# A minibinder at the strand edge of an acyl-CoA thioesterase

The binder covers an exposed β-strand edge, a neighbouring helix and part of the sheet face of an acyl-CoA thioesterase from a Betaproteobacteria bacterium.

Target sequence: MNEPRCLAHVERIPIRWGDMDAMGHVNNTVYFRYMEQARISWFEKLVPEAEAWKHTGIVIVNAACHYKRPITYPGTVEVRLLVGGIGTSSVATFYELRVDADPEPWASGEAMVVFVSIATQRPMRIPDEMRARLANTSAP

Starting 65-residue binder: SITVIIEVYPEFVDVLVDDGEGTIYEALIEKKVYDEAVKGKTDEEALKAVLRIMKEQWEKYFFNN

Here is the predicted structure of the unmutated complex.
Amino acid sequence: MNEPRCLAHVERIPIRWGDMDAMGHVNNTVYFRYMEQARISWFEKLVPEAEAWKHTGIVIVNAACHYKRPITYPGTVEVRLLVGGIGTSSVATFYELRVDADPEPWASGEAMVVFVSIATQRPMRIPDEMRARLANTSAP
Amino acid sequence: SITVIIEVYPEFVDVLVDDGEGTIYEALIEKKVYDEAVKGKTDEEALKAVLRIMKEQWEKYFFNN
């Protein structure tokens, strides 16, 4: 499938000493939290109207993180979030995790965002206004 | 080695798979889908059924959409 990926958001997250586990590296599950923060910040910027979220929520139904180089304290993770295919109720999101000024990603990931009705917790069609804003994502 | 962690909640099941080769996958499965898939199965059969659901869900969202 020909699905261009567009840079939608960049989040800079200071690495916390407590993110590390006994091996002296950021725990692998914490990478998902870095991705989550970037995703939340992105949606808050995209749809800042609290009323829009009163009846509509999002859940992540599938995610993956591909680890290339261990992240350690101290430092800053730059999470680059890209938007891919937009379905009826879903949005494919992709992530590059870069550390400090290094242009090579130290990890990458994917997450499938599904819009859900808060009342039923079932997938729902992306509201037209939100879809229009998602479709307009084309620049950093 | 492959590690699988399954956490069951009232409305959903969270499955995490570390493939031992530098990738972690996670899936959120509906509780009713999980319950039907594992009903009447041994622990080993249930695990295989859950992993198949996770793979099918991944294929649905990332390869067909």
């Amino acid at each position: 499938m020909n699905e261009p990926r567009c840079l939608a958001h960049v989040e800079r997250i200071p690495i916390r000493w407590g993110d590390m586990d006994a091996m002296g590296h950021v725990n692998n599950t914490v990478y998902f939290r870095y991705m989550e923060q970037a995703r939340i910040s992105w949606f808050e910027k995209l749809v800042p109207e609290a009323e829009a979220w009163k009846h509509t929520g999002i859940v992540i139904v599938n995610a993956a993180c591909h680890y290339k180089r261990p992240i350690t304290y101290p430092g800053t993770v730059e999470v680059r979030l890209l938007v891919g295919g937009i379905g009826t109720s879903s949005v494919a999101t992709f992530y590059e995790l870069r550390v400090d000024a290094d242009p090579e990603p130290w990890a990458s990931g994917e997450a499938m965002v599904v819009f859900v009705s808060i009342a039923t917790q079932r997938p729902m069609r992306i509201p037209d206004e939100m879809r229009a804003r998602l479709a307009n994502t084309s620049a950093p | 080695s492959i590690t699988v962690i399954i956490e069951v909640y009232p409305e959903f099941v969270d499955v995490l798979v570390d493939d031992g080769e530098g990738t972690i996958y996670e899936a959120l499965i509906e509780k009713k889908v999980y319950d039907e898939a594992v009903k009447g199965k041994t622990d080993e059969e249930a695990l295989k059924a859950v992993l198949r659901i996770m793979k099918e869900q991944w294929e649905k969202y990332f390869f067909n959409n």

The binder's third strand pairs with the target's backbone from Val61 to Tyr67. Its second helix lies over target Asn62, and the loop that follows reaches the sheet around target Met112. All structures and substitution effects here come from computational prediction, not measurement.

## The paired strand and the loops

Q: What does E26I+Q57R do in the binder's third strand and second helix?

A: The modelled interaction is essentially unchanged, so the starting design remains the current lead. Ile26 keeps Glu26's backbone hydrogen bond to target Ala63 and adds packing against target Phe32 and Ala63. Arg57, however, loses Gln57's hydrogen bonds to target Val61 and Asn62, and binder Trp58 loses some packing. A gain and a loss may be cancelling.

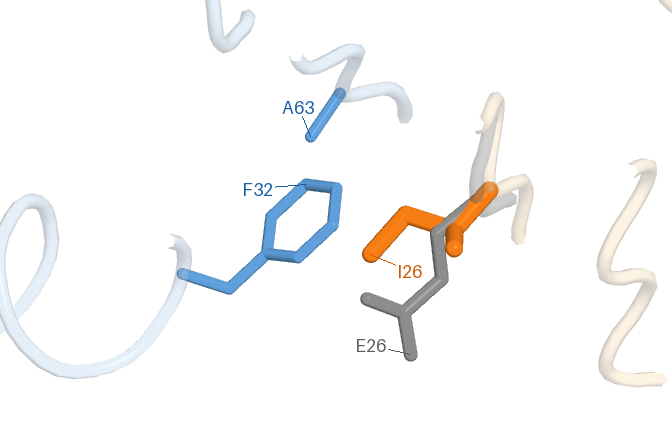
E26I beside target Phe32 and Ala63, with the old side chain gray, the new one orange and target residues blue. Each close-up shows one of several predicted models, with close polar atoms joined by dashes; only those that persist from model to model count as bonds in the text.

Q: What happens with I24T+E26I, both in the third strand?

A: The modelled interaction gets stronger, and this design becomes the current lead. Thr24 gives up Ile24's contact with target Asn28, still rests against target Phe32 and Tyr67, and adds a hydrogen bond to that tyrosine. Ile26 again reaches Phe32. Both β-branched residues suit a strand, and either or both could account for the gain.

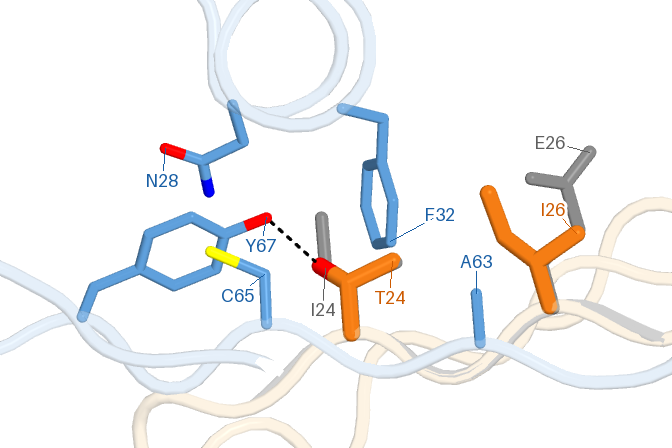
I24T+E26I with target Asn28, Phe32, Ala63, Cys65 and Tyr67.

Q: How does Y25H, between those two positions, fare?

A: It makes the modelled interaction far weaker. Tyr25 lies against target Ala64, whereas the histidine design cannot be placed reliably on the target. The larger ring may cover the small alanine better, but there are no dependable new contacts to confirm this.

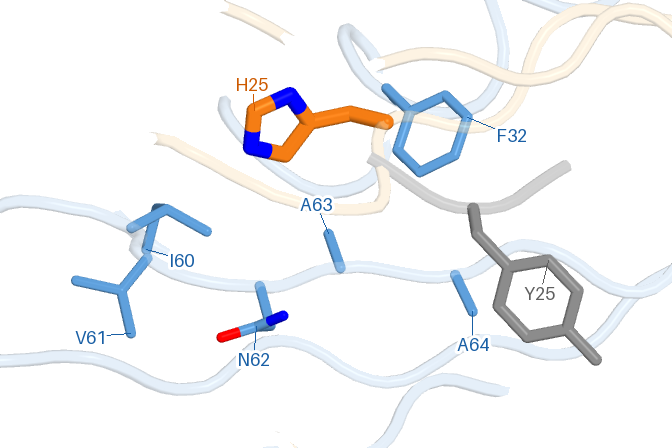
Y25H laid onto the earlier design's pose, near target Phe32 and Ile60 through Ala64.

Q: What about Y61Q, in the binder's C-terminal loop?

A: The modelled interaction weakens. Binder Tyr61 spans target Val61, Ser90, Met112 and Val114, while glutamine reaches only Val61 and Met112. This mostly nonpolar patch probably suits a broad aromatic ring better than a narrow, polar amide.

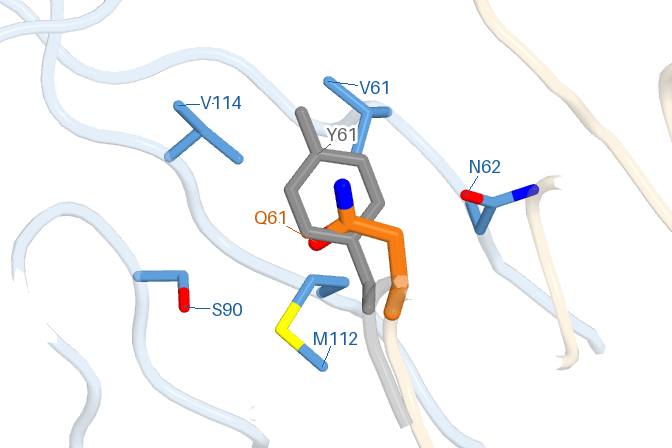
Y61Q with target Val61, Asn62, Ser90, Met112 and Val114.

Q: What follows from G22N, in the loop entering the third strand?

A: A much weaker modelled interaction results. Gly22 makes a backbone hydrogen bond with target Tyr67, and with asparagine no convincing binding arrangement emerges. Glycine may permit a backbone turn or a close approach that a side chain hinders.

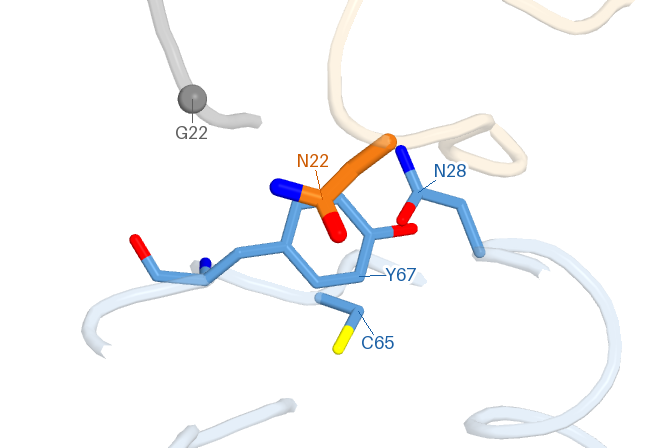
G22N laid onto the earlier design's pose, near target Asn28, Cys65 and Tyr67.

Q: How does the design respond to Y61R+F62S in the C-terminal loop?

A: The modelled interaction weakens sharply. Arg61 trades the tyrosine's packing for a salt bridge with target Glu110. Ser62 keeps none of Phe62's contacts with target Phe94, Glu110 and Met112. The charge pair apparently cannot repay the lost nonpolar cover, though the two substitutions' shares are unclear.

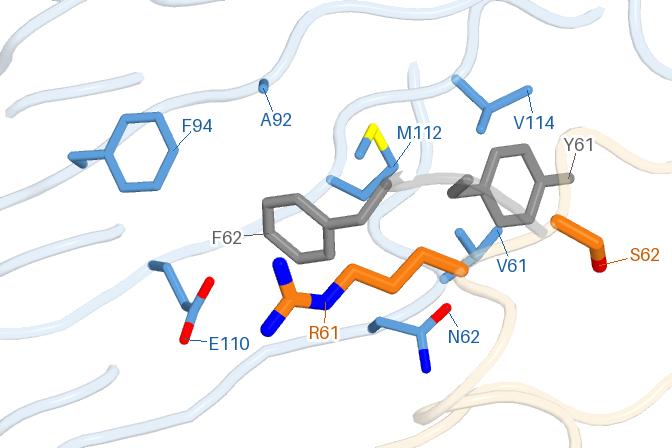
Y61R+F62S with target Val61, Phe94, Glu110, Met112 and Val114.

Q: What does A27V+F62V do in the third strand and C-terminal loop?

A: It strengthens the modelled interaction, and both substitutions join the current lead. Val27, like alanine, only grazes target Val61 and Asn62. Binder Val62 loses the phenylalanine's packing and merely brushes target Met112. These contacts do not explain the gain, and neither substitution can be credited alone.

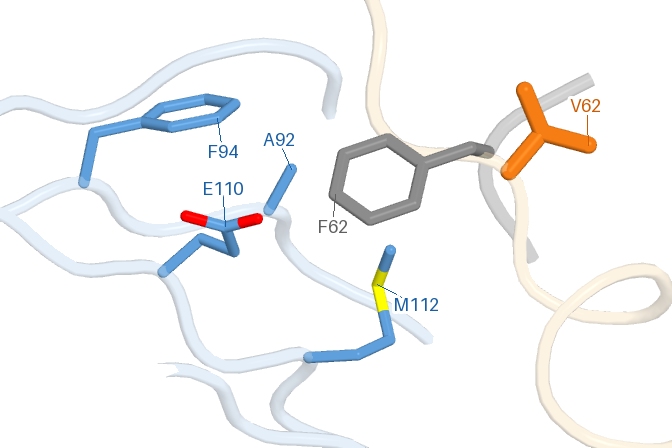
F62V with target Ala92, Phe94, Glu110 and Met112.

## Around target Asn62

Q: What does Q57R do by itself in the second helix?

A: The modelled interaction gets weaker. Gln57 hydrogen-bonds to the backbone of target Val61 and to target Asn62, while Arg57 retains only a bond from its own backbone to Asn62. Glutamine's amide can both donate and accept hydrogen bonds, which probably fits this site better. The result also supports the idea that E26I offsets Q57R when they appear together.

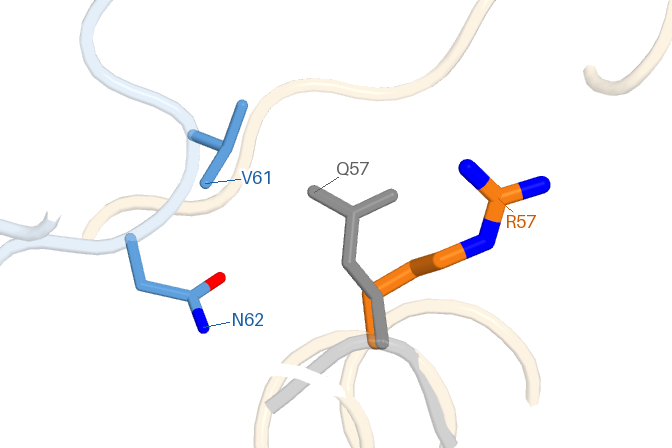
Q57R beside target Val61 and Asn62.

Q: And V27S, in the third strand?

A: The modelled interaction becomes far stronger, so serine replaces valine in the current lead. Where Val27 makes only glancing contact, Ser27 hydrogen-bonds to target Asn62, and binder Trp58 gains a hydrogen bond to the same residue. The small hydroxyl side chain seems to complete a polar network that neither alanine nor valine can join.

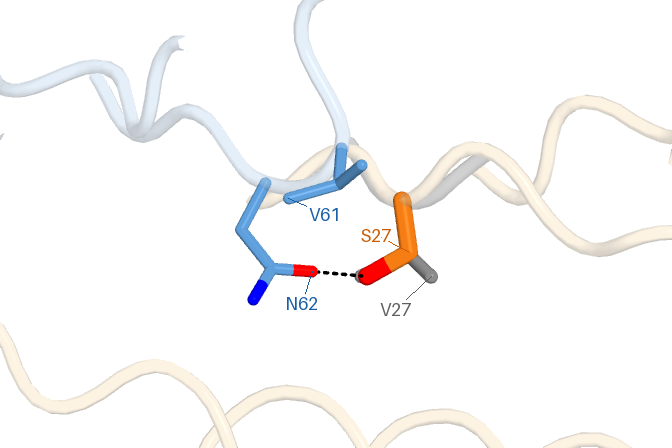
V27S beside target Val61 and Asn62.

Q: What comes of Q57F+W58Y in the second helix?

A: The modelled interaction is greatly weakened. In the current lead, both residues hydrogen-bond to target Asn62, and Trp58 lies along target Asn62, Ala63 and Ala64. The new design has no trustworthy placement. Phenylalanine lacks the amide and tyrosine is smaller than tryptophan, so either could disrupt this cluster.

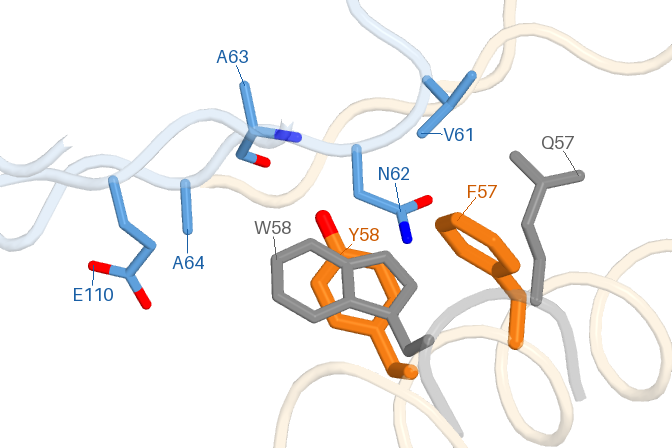
Q57F+W58Y laid onto the earlier design's pose, near target Val61 through Ala64 and Glu110.

## The rim and the nonpolar patches

Q: What is the effect of D18R, in the binder's second strand?

A: This design has a weaker modelled interaction. Aspartate and arginine both only skim target Asn28, so the contacts offer no explanation. Reversing the charge might affect the binder's own fold or its longer-range electrostatics.

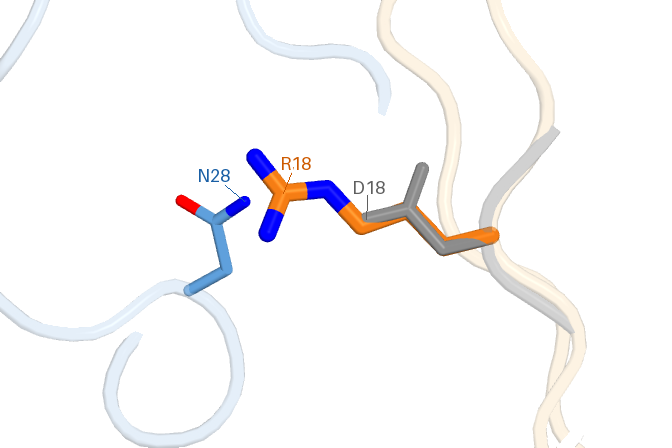
D18R beside target Asn28.

Q: How does L28V+Y61M, in the third strand and C-terminal loop, compare with the current lead?

A: The modelled interaction loses strength. Val28 keeps leucine's backbone hydrogen bond and packing with target Val61 but no longer reaches target Val59. Binder Met61 touches target Val61 and Met112 but loses Val114. Both replacements are nonpolar, which suggests that reach and shape matter at one or both positions.

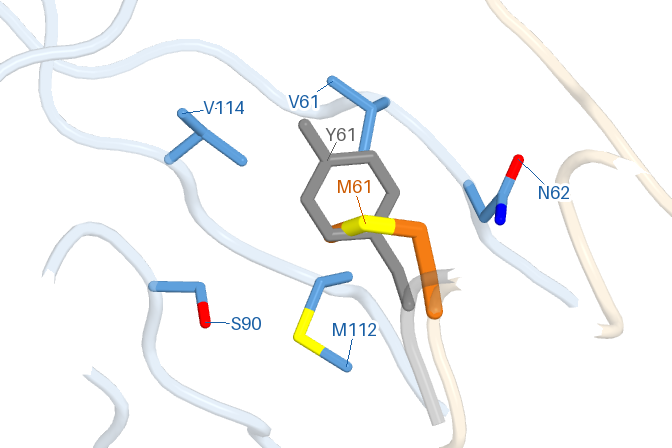
Y61M with target Val61, Asn62, Ser90, Met112 and Val114.

Q: What about E11L+K32R, in an early loop and the first helix?

A: The modelled interaction stays about level, and the current lead is retained. Leu11 loses Glu11's faint contact with target Gln121. Arg32, like lysine, puts a positive charge near target Arg122, so any repulsion presumably persists.

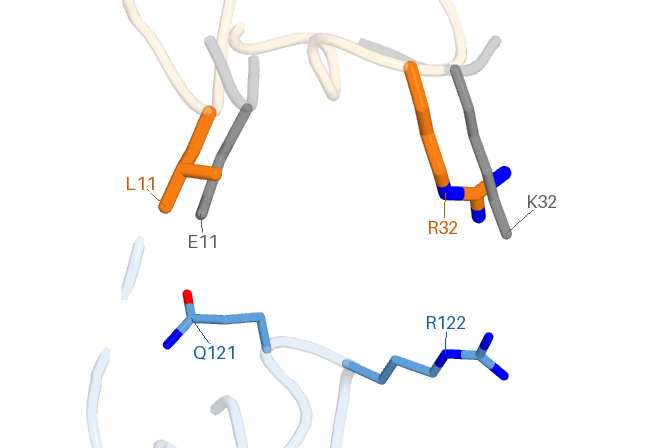
E11L+K32R with target Gln121 and Arg122.

Q: What does E11D do in that same loop?

A: It makes little difference to the modelled interaction and is not kept. The shorter acid loses the light touch on target Gln121, and binder Thr23 stops packing against target His66. Position 11 appears to contribute little.

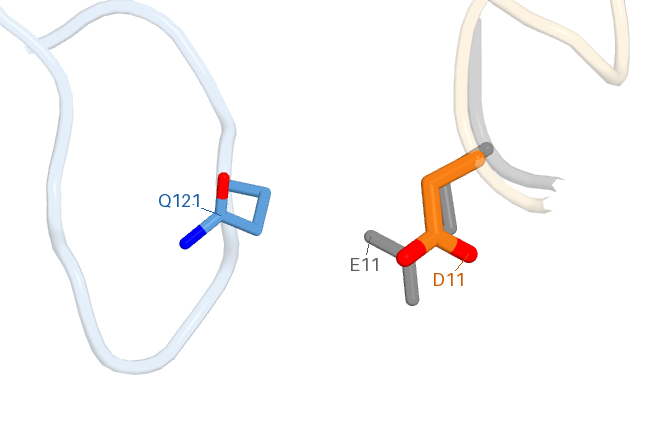
E11D near target Gln121.

Q: How does G22S+K32V fare, on either side of the third strand?

A: The modelled interaction gets much weaker. The binder no longer settles into a credible position, so the fate of Gly22's bond to target Tyr67 is unknown. Val32 removes a like charge near target Arg122, which should not hurt electrostatically. Given G22N, losing glycine is the likelier cause, although valine could also disturb the helix.

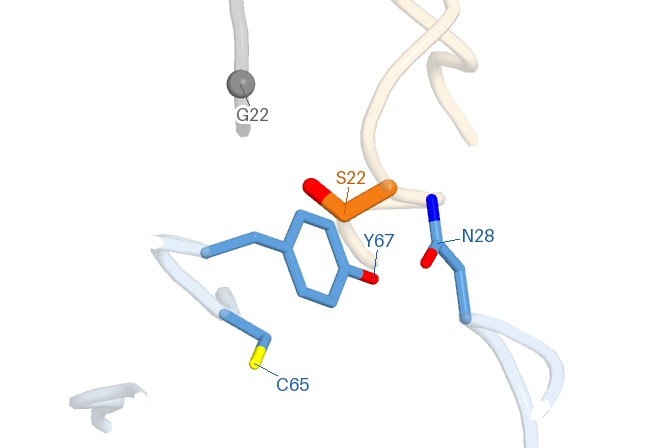
G22S laid onto the earlier design's pose, near target Asn28, Cys65 and Tyr67.

Q: What results from I26V+K32E, in the third strand and first helix?

A: The modelled interaction holds roughly steady, leaving the current lead in place. Val26 preserves isoleucine's packing against target Phe32 and its backbone bond to target Ala63. Glu32 removes the positive charge near target Arg122 but forms no lasting contact. Both substitutions may be neutral, or their effects may cancel.

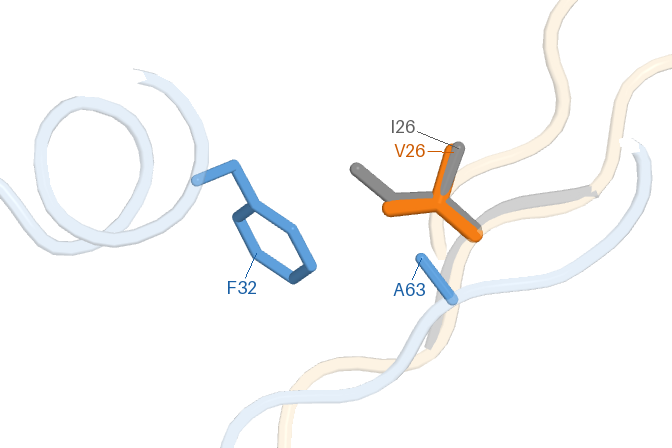
I26V with target Phe32 and Ala63.

## The whole interface

The best design overall is the one produced by V27S. It differs from the start by I24T+E26I+A27S+F62V, and its modelled interaction is far stronger, with a confidently predicted interface.

Final sequence: SITVIIEVYPEFVDVLVDDGEGTTYISLIEKKVYDEAVKGKTDEEALKAVLRIMKEQWEKYVFNN

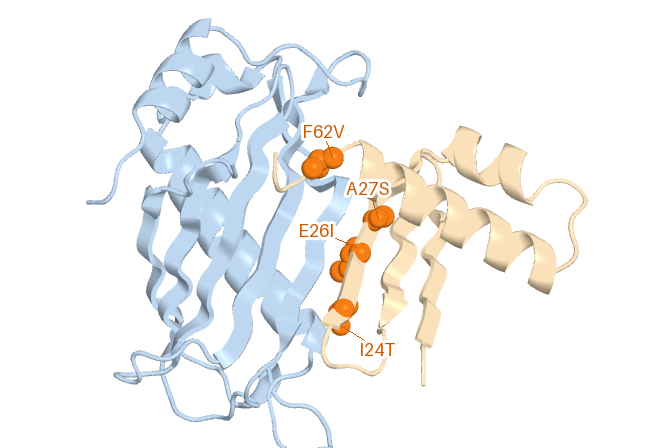
The final complex, with the target pale blue, the binder pale orange and side chains that differ from the start as orange spheres.

The predictions favor a binder strand that pairs with the backbone of target Val61, Ala63, Cys65 and Tyr67, entered through glycine at binder position 22. Along it, they favor Thr24 hydrogen-bonding to target Tyr67 together with isoleucine or valine at 26 against target Phe32. Binder Tyr25 covers target Ala64, and binder Leu28 reaches target Val59.

Target Asn62 is best served by neutral hydrogen-bonding partners: binder Ser27, Gln57 and Trp58. The sheet face suits aromatic cover, with binder Tyr61 over target Val61, Met112 and Val114. Binder position 62 need not be aromatic, perhaps because in the final design its neighbour Phe63 covers target Phe94, Glu110, Ala111 and Met112.

The predictions argue against adding a side chain at binder position 22, putting histidine at 25 or arginine at 18 or 57, and replacing Tyr61 with a slimmer, flexible residue. The substitutions tried at rim positions 11 and 32 show no clear predicted benefit.